# Side-chain replacements at a nanobody interface

The target is the endospore appendages core domain-containing protein from Legionellaceae.

Target sequence: MMKQLNILFLTISMLFTAHQAQAMNLDLAPKGDKVLTNNTMWTIHATCHIHASSAKKTIKIHGVKNNSQVNGKSLNAGQTTSMTVYAEKTVQVTAEPGAQVSIMNLSNEAVQAVCST

Starting nanobody, numbered sequentially like the target: QVQLQESGGGLVQAGGSLRLSCAASGSTSRITNMGWYRQAPGKEREFVATIALNGSTTYADSVKGRFTISRDNAKNTVYLQMNSLKPEDTAVYYCAVGRGFFSVDRDDFDYWGQGTQVTVSS

The two are predicted to dock like this:
């Protein structure tokens, strides 16, 4: 009984570690836009670290398919939200399987994000 | 390292049908997005269709209603059923796969097949 529980715990830890190894870069040009899609069969919970100048910049996010959340705010298909980003801000993202959003950089400066799960 | 093997191309009359297949082998456990692209002589490679791991699909406007993308995750294989083919569908068709948890725009693919020729005669 106890030996099987130890093996199961290690297996779960290895799967959890594998998910935490995934990261991706997002580069938003001045006045540029990007479309992101969750390509997986599971809900993604990601932390995105913004890398930008100290000047405040506005990012507009529009839900295209399925359901997403940005800092706890829902973005279903057709819904839009705006956020202010600058310097090293952190953004929490949740995206259901196949969720799709359009992200628009409304500022005159580039914005980078590094997102990891 | 992922290897892609395309099949199913050929010569067909306008109005006809073809089914393309692309089997992925190697390090396939991290494949999330699969798709088809095409390139006609003298033109840039263009998007045809993609399918996410959960089965969600996206199509180019030029093929909507005529082409159907599908996948078999157990076989790591993506398919393209092409119906009502037109001479303008003539191209080399490329299979593509990606490993990212997000795709950016529709061009974020890591591995590409060698292509299979589709020729539609009038």
């Amino acid at each position: 009984m106890m030996k099987q529980l130890n093996i199961l715990f290690l297996t779960i830890s290895m799967l959890f570690t594998a998910h935490q190894a995934q990261a991706m870069n997002l580069d938003l040009a001045p006045k540029g836009d990007k479309v992101l899609t969750n390509n997986t069969m599971w809900t993604i919970h990601a932390t995105c670290h913004i890398h930008a100048s100290s000047a405040k910049k506005t990012i507009k996010i529009h839900g295209v398919k399925n359901n997403s959340q940005v800092n706890g705010k829902s973005l279903n298909a057709g819904q839009t939200t705006s956020m202010t980003v600058y310097a090293e801000k952190t953004v929490q993202v949740t995206a259901e399987p196949g969720a799709q959003v359009s992200i628009m950089n409304l500022s005159n400066e580039a914005v980078q994000a590094v997102c990891s799960t | 390292q992922v290897q892609l093997q395309e099949s199913g191309g050929g010569l067909v009359q306008a109005g006809g049908s073809l089914r393309l297949s692309c089997a992925a082998s190697g390090s396939t456990s991290r494949i999330t997005n699969m798709g088809w692209y095409r390139q006609a002589p003298g033109k840039e490679r263009e998007f045809v269709a993609t399918i996410a791991l959960n089965g969600s699909t996206t199509y180019a406007d030029s093929v909507k209603g005529r082409f159907t993308i599908s996948r078999d995750n157990a076989k790591n294989t993506v398919y393209l059923q092409m119906n009502s083919l037109k001479p303008e569908d003539t191209a080399v068709y490329y299979c593509a796969v990606g490993r990212g948890f997000f795709s950016v725009d529709r061009d974020d693919f890591d591995y590409w097949g060698q292509g299979t020729q589709v020729t539609v005669s009038s």

Every structure here is a prediction, and each verdict on binding comes from evaluating those models, not from measurement.

## The middle of CDR3

The first mutant, F102Y, alters a binder phenylalanine that rests against target M24, L36, N38 and I44. The predicted effect is negative, and the starting design remains the parent. The mutant cannot be placed reliably, perhaps because the added hydroxyl is poorly accommodated on this largely hydrophobic patch.

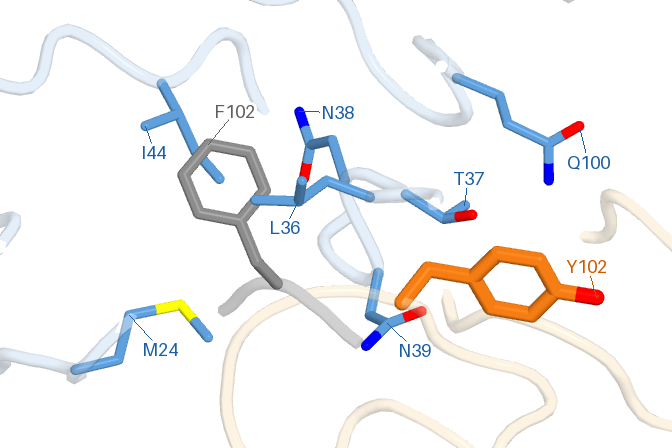
F102Y laid onto the parent's pose near target M24, L36 and I44, with the old side chain gray, the new one orange and target residues blue. The close-ups each come from a single predicted structure, whose polar contacts are dashed; some don't hold up in repeat predictions, and the text doesn't count them.

F101Y makes the same replacement next door, where the ring touches target Q22, A23, M24, I44 and T117 and the backbone hydrogen-bonds to that of N39. The modelled interface is essentially unchanged, so the parent stays. Tyrosine keeps the backbone bond but lies against target Q22, T40 and W42, apparently trading one surface for a comparable one.

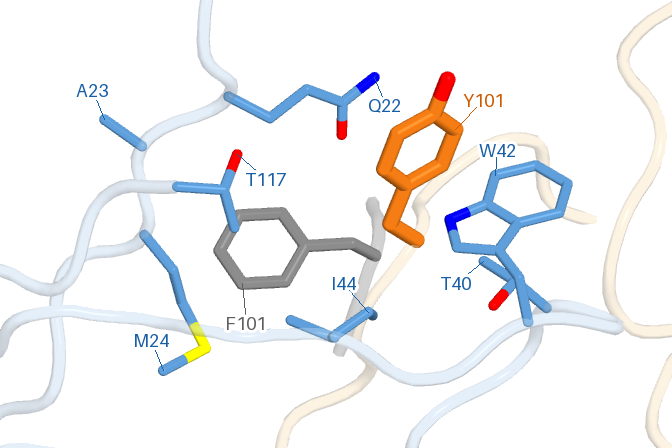
F101Y beside target Q22, M24, T40 and W42.

F102W enlarges the ring that meets target M24, L36, N38 and I44. The modelled interface improves, and this mutant becomes the parent. Tryptophan retains those contacts, adds target T37 and A95, and forms a backbone hydrogen bond to N39, while binder R99 gains one to target Q22. The broader indole probably covers the patch more completely.

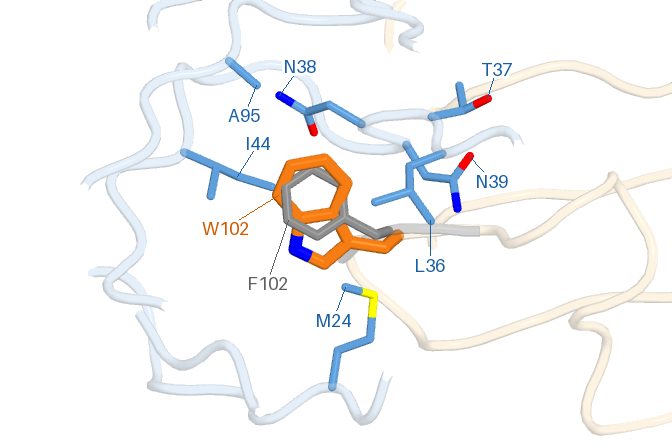
F102W among target M24, L36, T37, I44 and A95.

## CDR2 and the target loop from N39 to W42

N54R and S103D are introduced together. Binder N54 touches target M41 and P97; S103 pairs its backbone with target T37 and hydrogen-bonds to N39. The predicted effect is strongly negative, and both are discarded. No dependable pose emerges. Either new charge could disturb a site suited to a small, neutral residue.

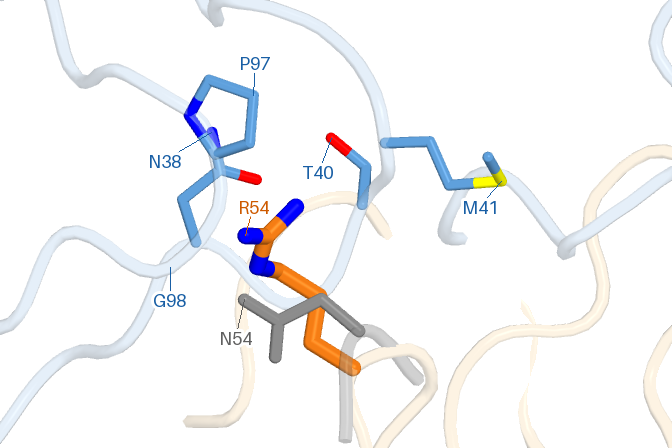
N54R near target T40, M41 and P97.

The next mutant combines L53T with G100D. Binder L53 lies against target T40 and M41, and both L53 and G100 hydrogen-bond through their backbones to target N39. The modelled interface deteriorates sharply. With the placement now uncertain, threonine's branching and aspartate's charge are both possible causes.

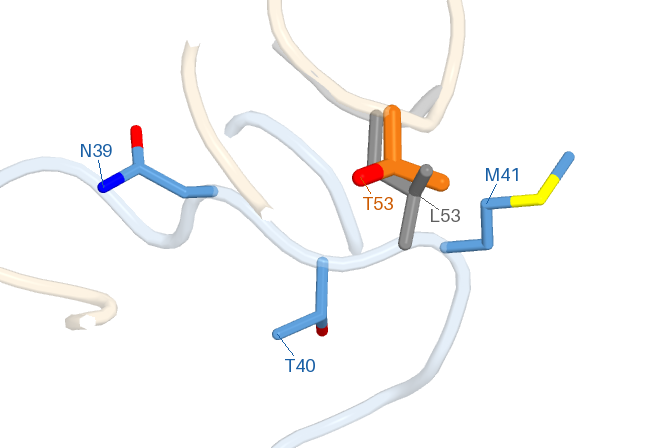
L53T laid onto the parent's pose beside target N39, T40 and M41.

L53F alone puts an aromatic ring in place of the leucine contacting target T40 and M41. Its predicted effect is negative. The model settles on no clear arrangement, which may mean that there is little room for a rigid ring beside the backbone bond to target N39.

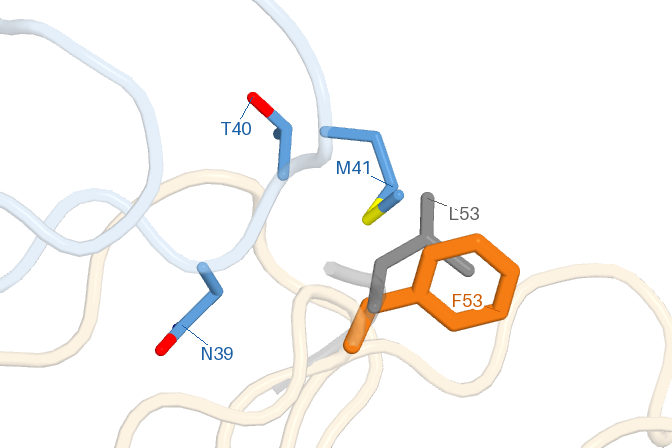
L53F next to target N39, T40 and M41.

L53P replaces the same leucine, backbone partner of target N39, with proline. Here the deterioration in the modelled interface is large, and no trustworthy pose remains. Proline lacks an amide hydrogen and restricts the backbone, so it plausibly disrupts the pairing or the shape of CDR2.

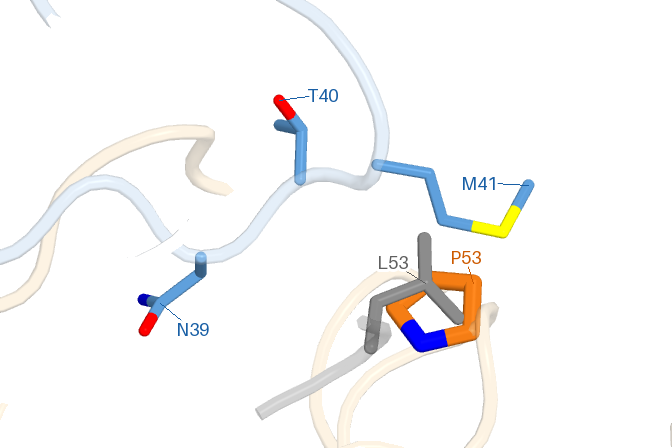
L53P with target N39, T40 and M41.

## CDR3 and the target strand from K34 to N38

W102L substitutes an aliphatic side chain for the indole spanning target M24, L36, T37, N38, I44 and A95. The modelled interface deteriorates, and the F102W parent stands. Leucine gives no reliable docking, suggesting that hydrophobicity is insufficient without a broad surface.

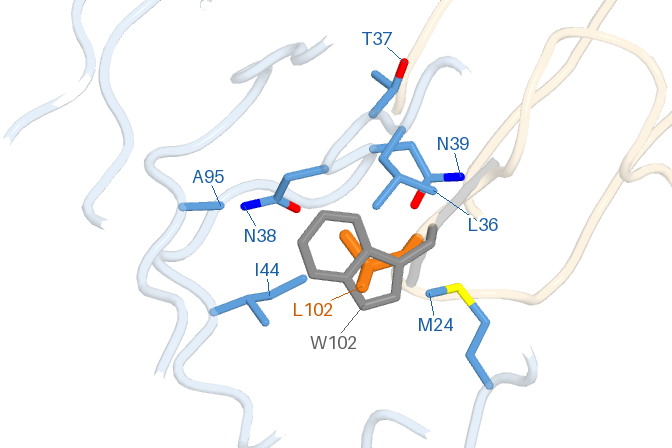
W102L facing target M24, L36, I44 and A95.

F101I is paired with S103T. In this parent, binder F101 touches target Q22, T40, W42 and I44, while S103 bonds to T37 and N39. The predicted effect is negative, and the pose is unresolved. Both replacements branch close to the main chain and might crowd its hydrogen bonds, although their effects cannot be separated.

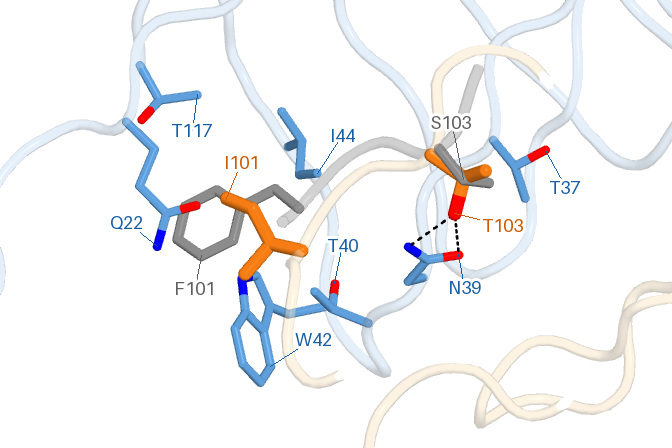
F101I and S103T near target Q22, T37, N39 and W42.

S103R changes only the serine bonded to target T37 and N39. The modelled interface deteriorates. No convincing placement is found; a long, charged side chain probably cannot reproduce serine's compact fit against these residues.

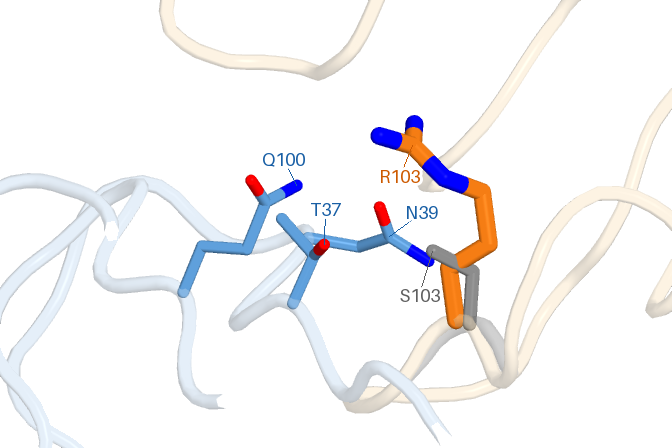
S103R beside target T37, N39 and Q100.

N33L alters a CDR1 residue touching target N39, and the accompanying W102F restores phenylalanine on the target patch around M24 and I44. The predicted effect is negative, with an uncertain pose. Undoing the earlier tryptophan gain could account for this, leaving the influence of N33L unknown.

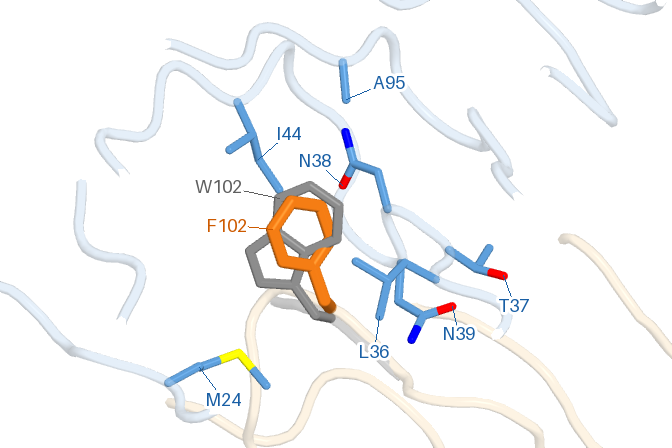
W102F among target M24, L36, I44 and A95.

G100A and F101K replace two neighbours whose backbones bond to target N39, with F101 also touching Q22, T40, W42 and I44. The predicted effect is neutral, and the parent is retained. Both N39 bonds survive, but lysine's side chain touches only target T40. Binder N54 also loses target P97, and R99 its bond to Q22. Position 101 thus seems to matter more for its backbone than for its ring.

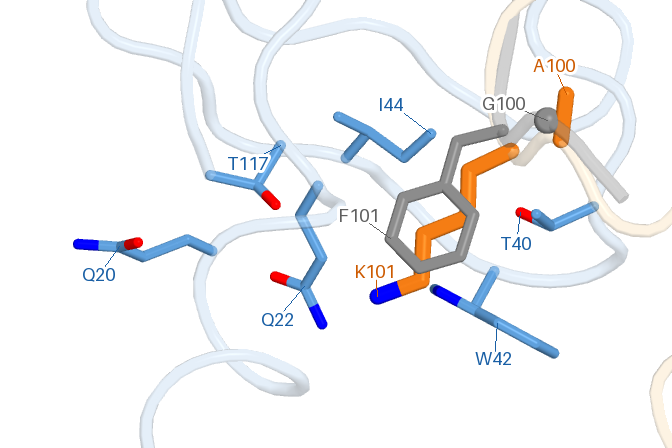
F101K and G100A near target Q22, T40 and W42.

S103T returns with V104Y, changing the serine bonded to target T37 and N39 and the valine lying against M24, K34 and L36. The modelled interface deteriorates severely, and the binder has no well-defined position. Extra bulk may prevent CDR3 from lying along the target strand, but neither replacement is tested alone.

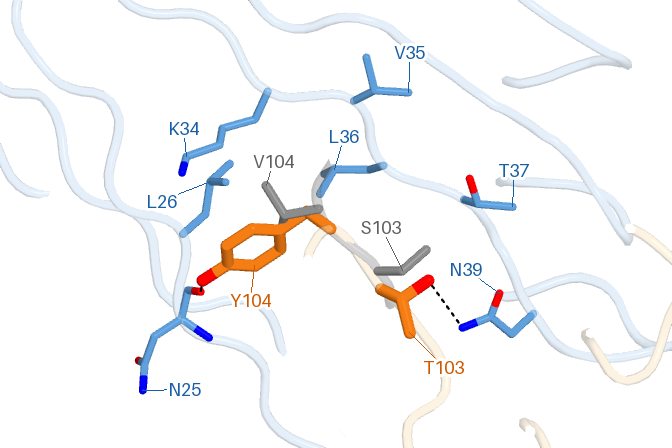
V104Y and S103T along target K34, L36, T37 and N39.

## Around target N39 and the Q20–M24 segment

A52R and G100R put arginines at two small residues: A52 touches target N39, and G100 bonds to it through its backbone. The predicted effect is strongly positive, making this mutant the new parent. R52 contacts target T37 as well as N39, and R100 keeps its bond while adding one to the backbone of target A23. Binder N54 gains bonds to the backbones of target N38 and T40, whereas T32 and N33 lose N39, and T57 its bond to K65. Long side chains and a richer hydrogen-bond network probably explain the gain, which belongs to the pair.

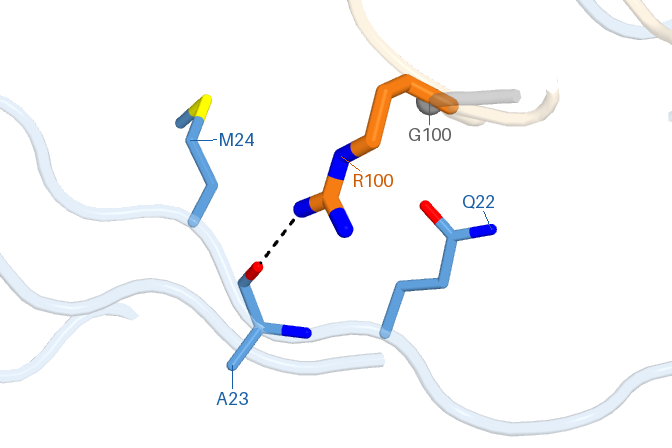
G100R beside target Q22, A23 and M24.

L53A shortens the leucine against target T40 and M41, while F101Y adds a hydroxyl to the ring against Q22, T40 and W42. The modelled interface improves, and both are carried forward. A53 gives up target T40 but keeps M41 and the N39 backbone bond. Y101 reaches target Q20 and bonds to its backbone, and N54 gains a bond to the backbone of N39. The smaller alanine may let CDR2 settle more snugly, though the tyrosine could also contribute.

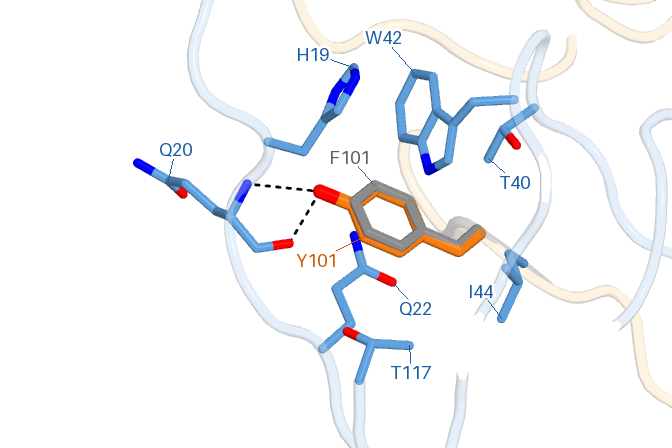
F101Y among target Q20, Q22, T40 and W42.

T57D changes a residue that only grazes target K65, and V104F enlarges the valine against M24 and K34. The predicted effect is markedly negative, so neither is kept. D57 forms a backbone bond to target K65 and F104 adds L36, yet A53 loses its backbone bond to N39 and binder D105 no longer rests against K34. The peripheral gains seem to come at the expense of the central fit.

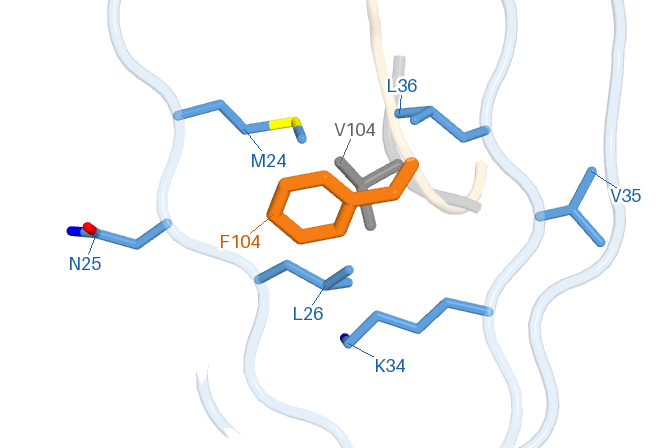
V104F against target M24, K34 and L36.

R30I removes a CDR1 arginine hydrogen-bonded to target Q20, and Y101F removes the hydroxyl from a tyrosine bonded to that residue's backbone. The modelled interface neither improves nor deteriorates appreciably, and the parent stays. I30 makes no persistent contact, while F101 keeps target Q22, T40, W42 and the N39 bond. The Q20 contacts appear dispensable, which hints, without isolating it, that L53A supplied the earlier gain.

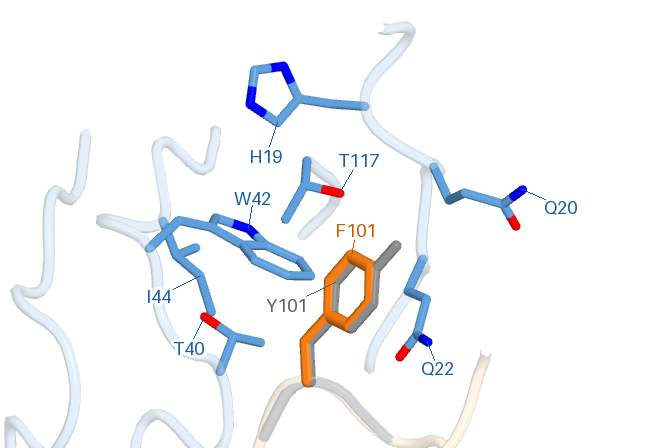
Y101F near target Q20, Q22, T40 and W42.

## The resulting interface

The best design carries A52R, L53A, G100R, F101Y and F102W. Its interface is confidently modelled and predicted to be far better than the starting one.

Final sequence: QVQLQESGGGLVQAGGSLRLSCAASGSTSRITNMGWYRQAPGKEREFVATIRANGSTTYADSVKGRFTISRDNAKNTVYLQMNSLKPEDTAVYYCAVGRRYWSVDRDDFDYWGQGTQVTVSS

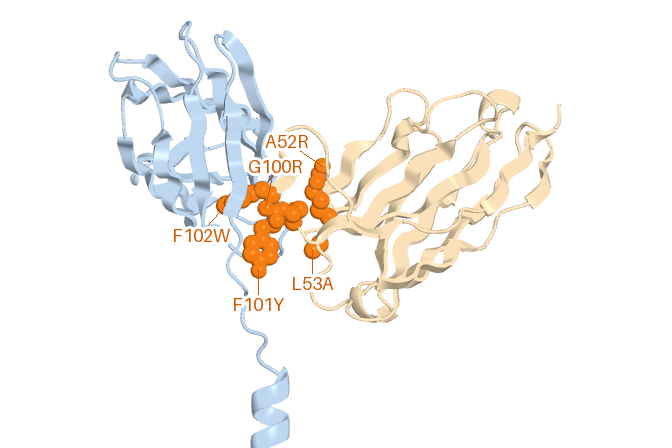
The whole final complex, with the target pale blue, the binder pale orange and side chains differing from the start as orange spheres.

The predictions favor a binder that surrounds target N39 with hydrogen bonds, here from residues 52–54, 100, 101 and 103. They favor tryptophan at 102, which in the final model covers target M24, I44, A46 and T117, and arginines at 52 and 100 as a pair. Position 53 does best as alanine, tested alongside Y101. Position 101 accepts phenylalanine, tyrosine or, with A100, lysine, all of which preserve its backbone bond. Compact, neutral N54 and S103 are worth keeping, as is V104. D105, never varied, bonds to the backbone of target V35 and forms a salt bridge with K34.

The models disfavor proline or phenylalanine at 53, smaller side chains at 102 and arginine at 103. Aromatics at 104, threonine at 53 or 103, isoleucine at 101, aspartate at 57, 100 or 103 and arginine at 54 are also suspect, although they appear only in double mutants.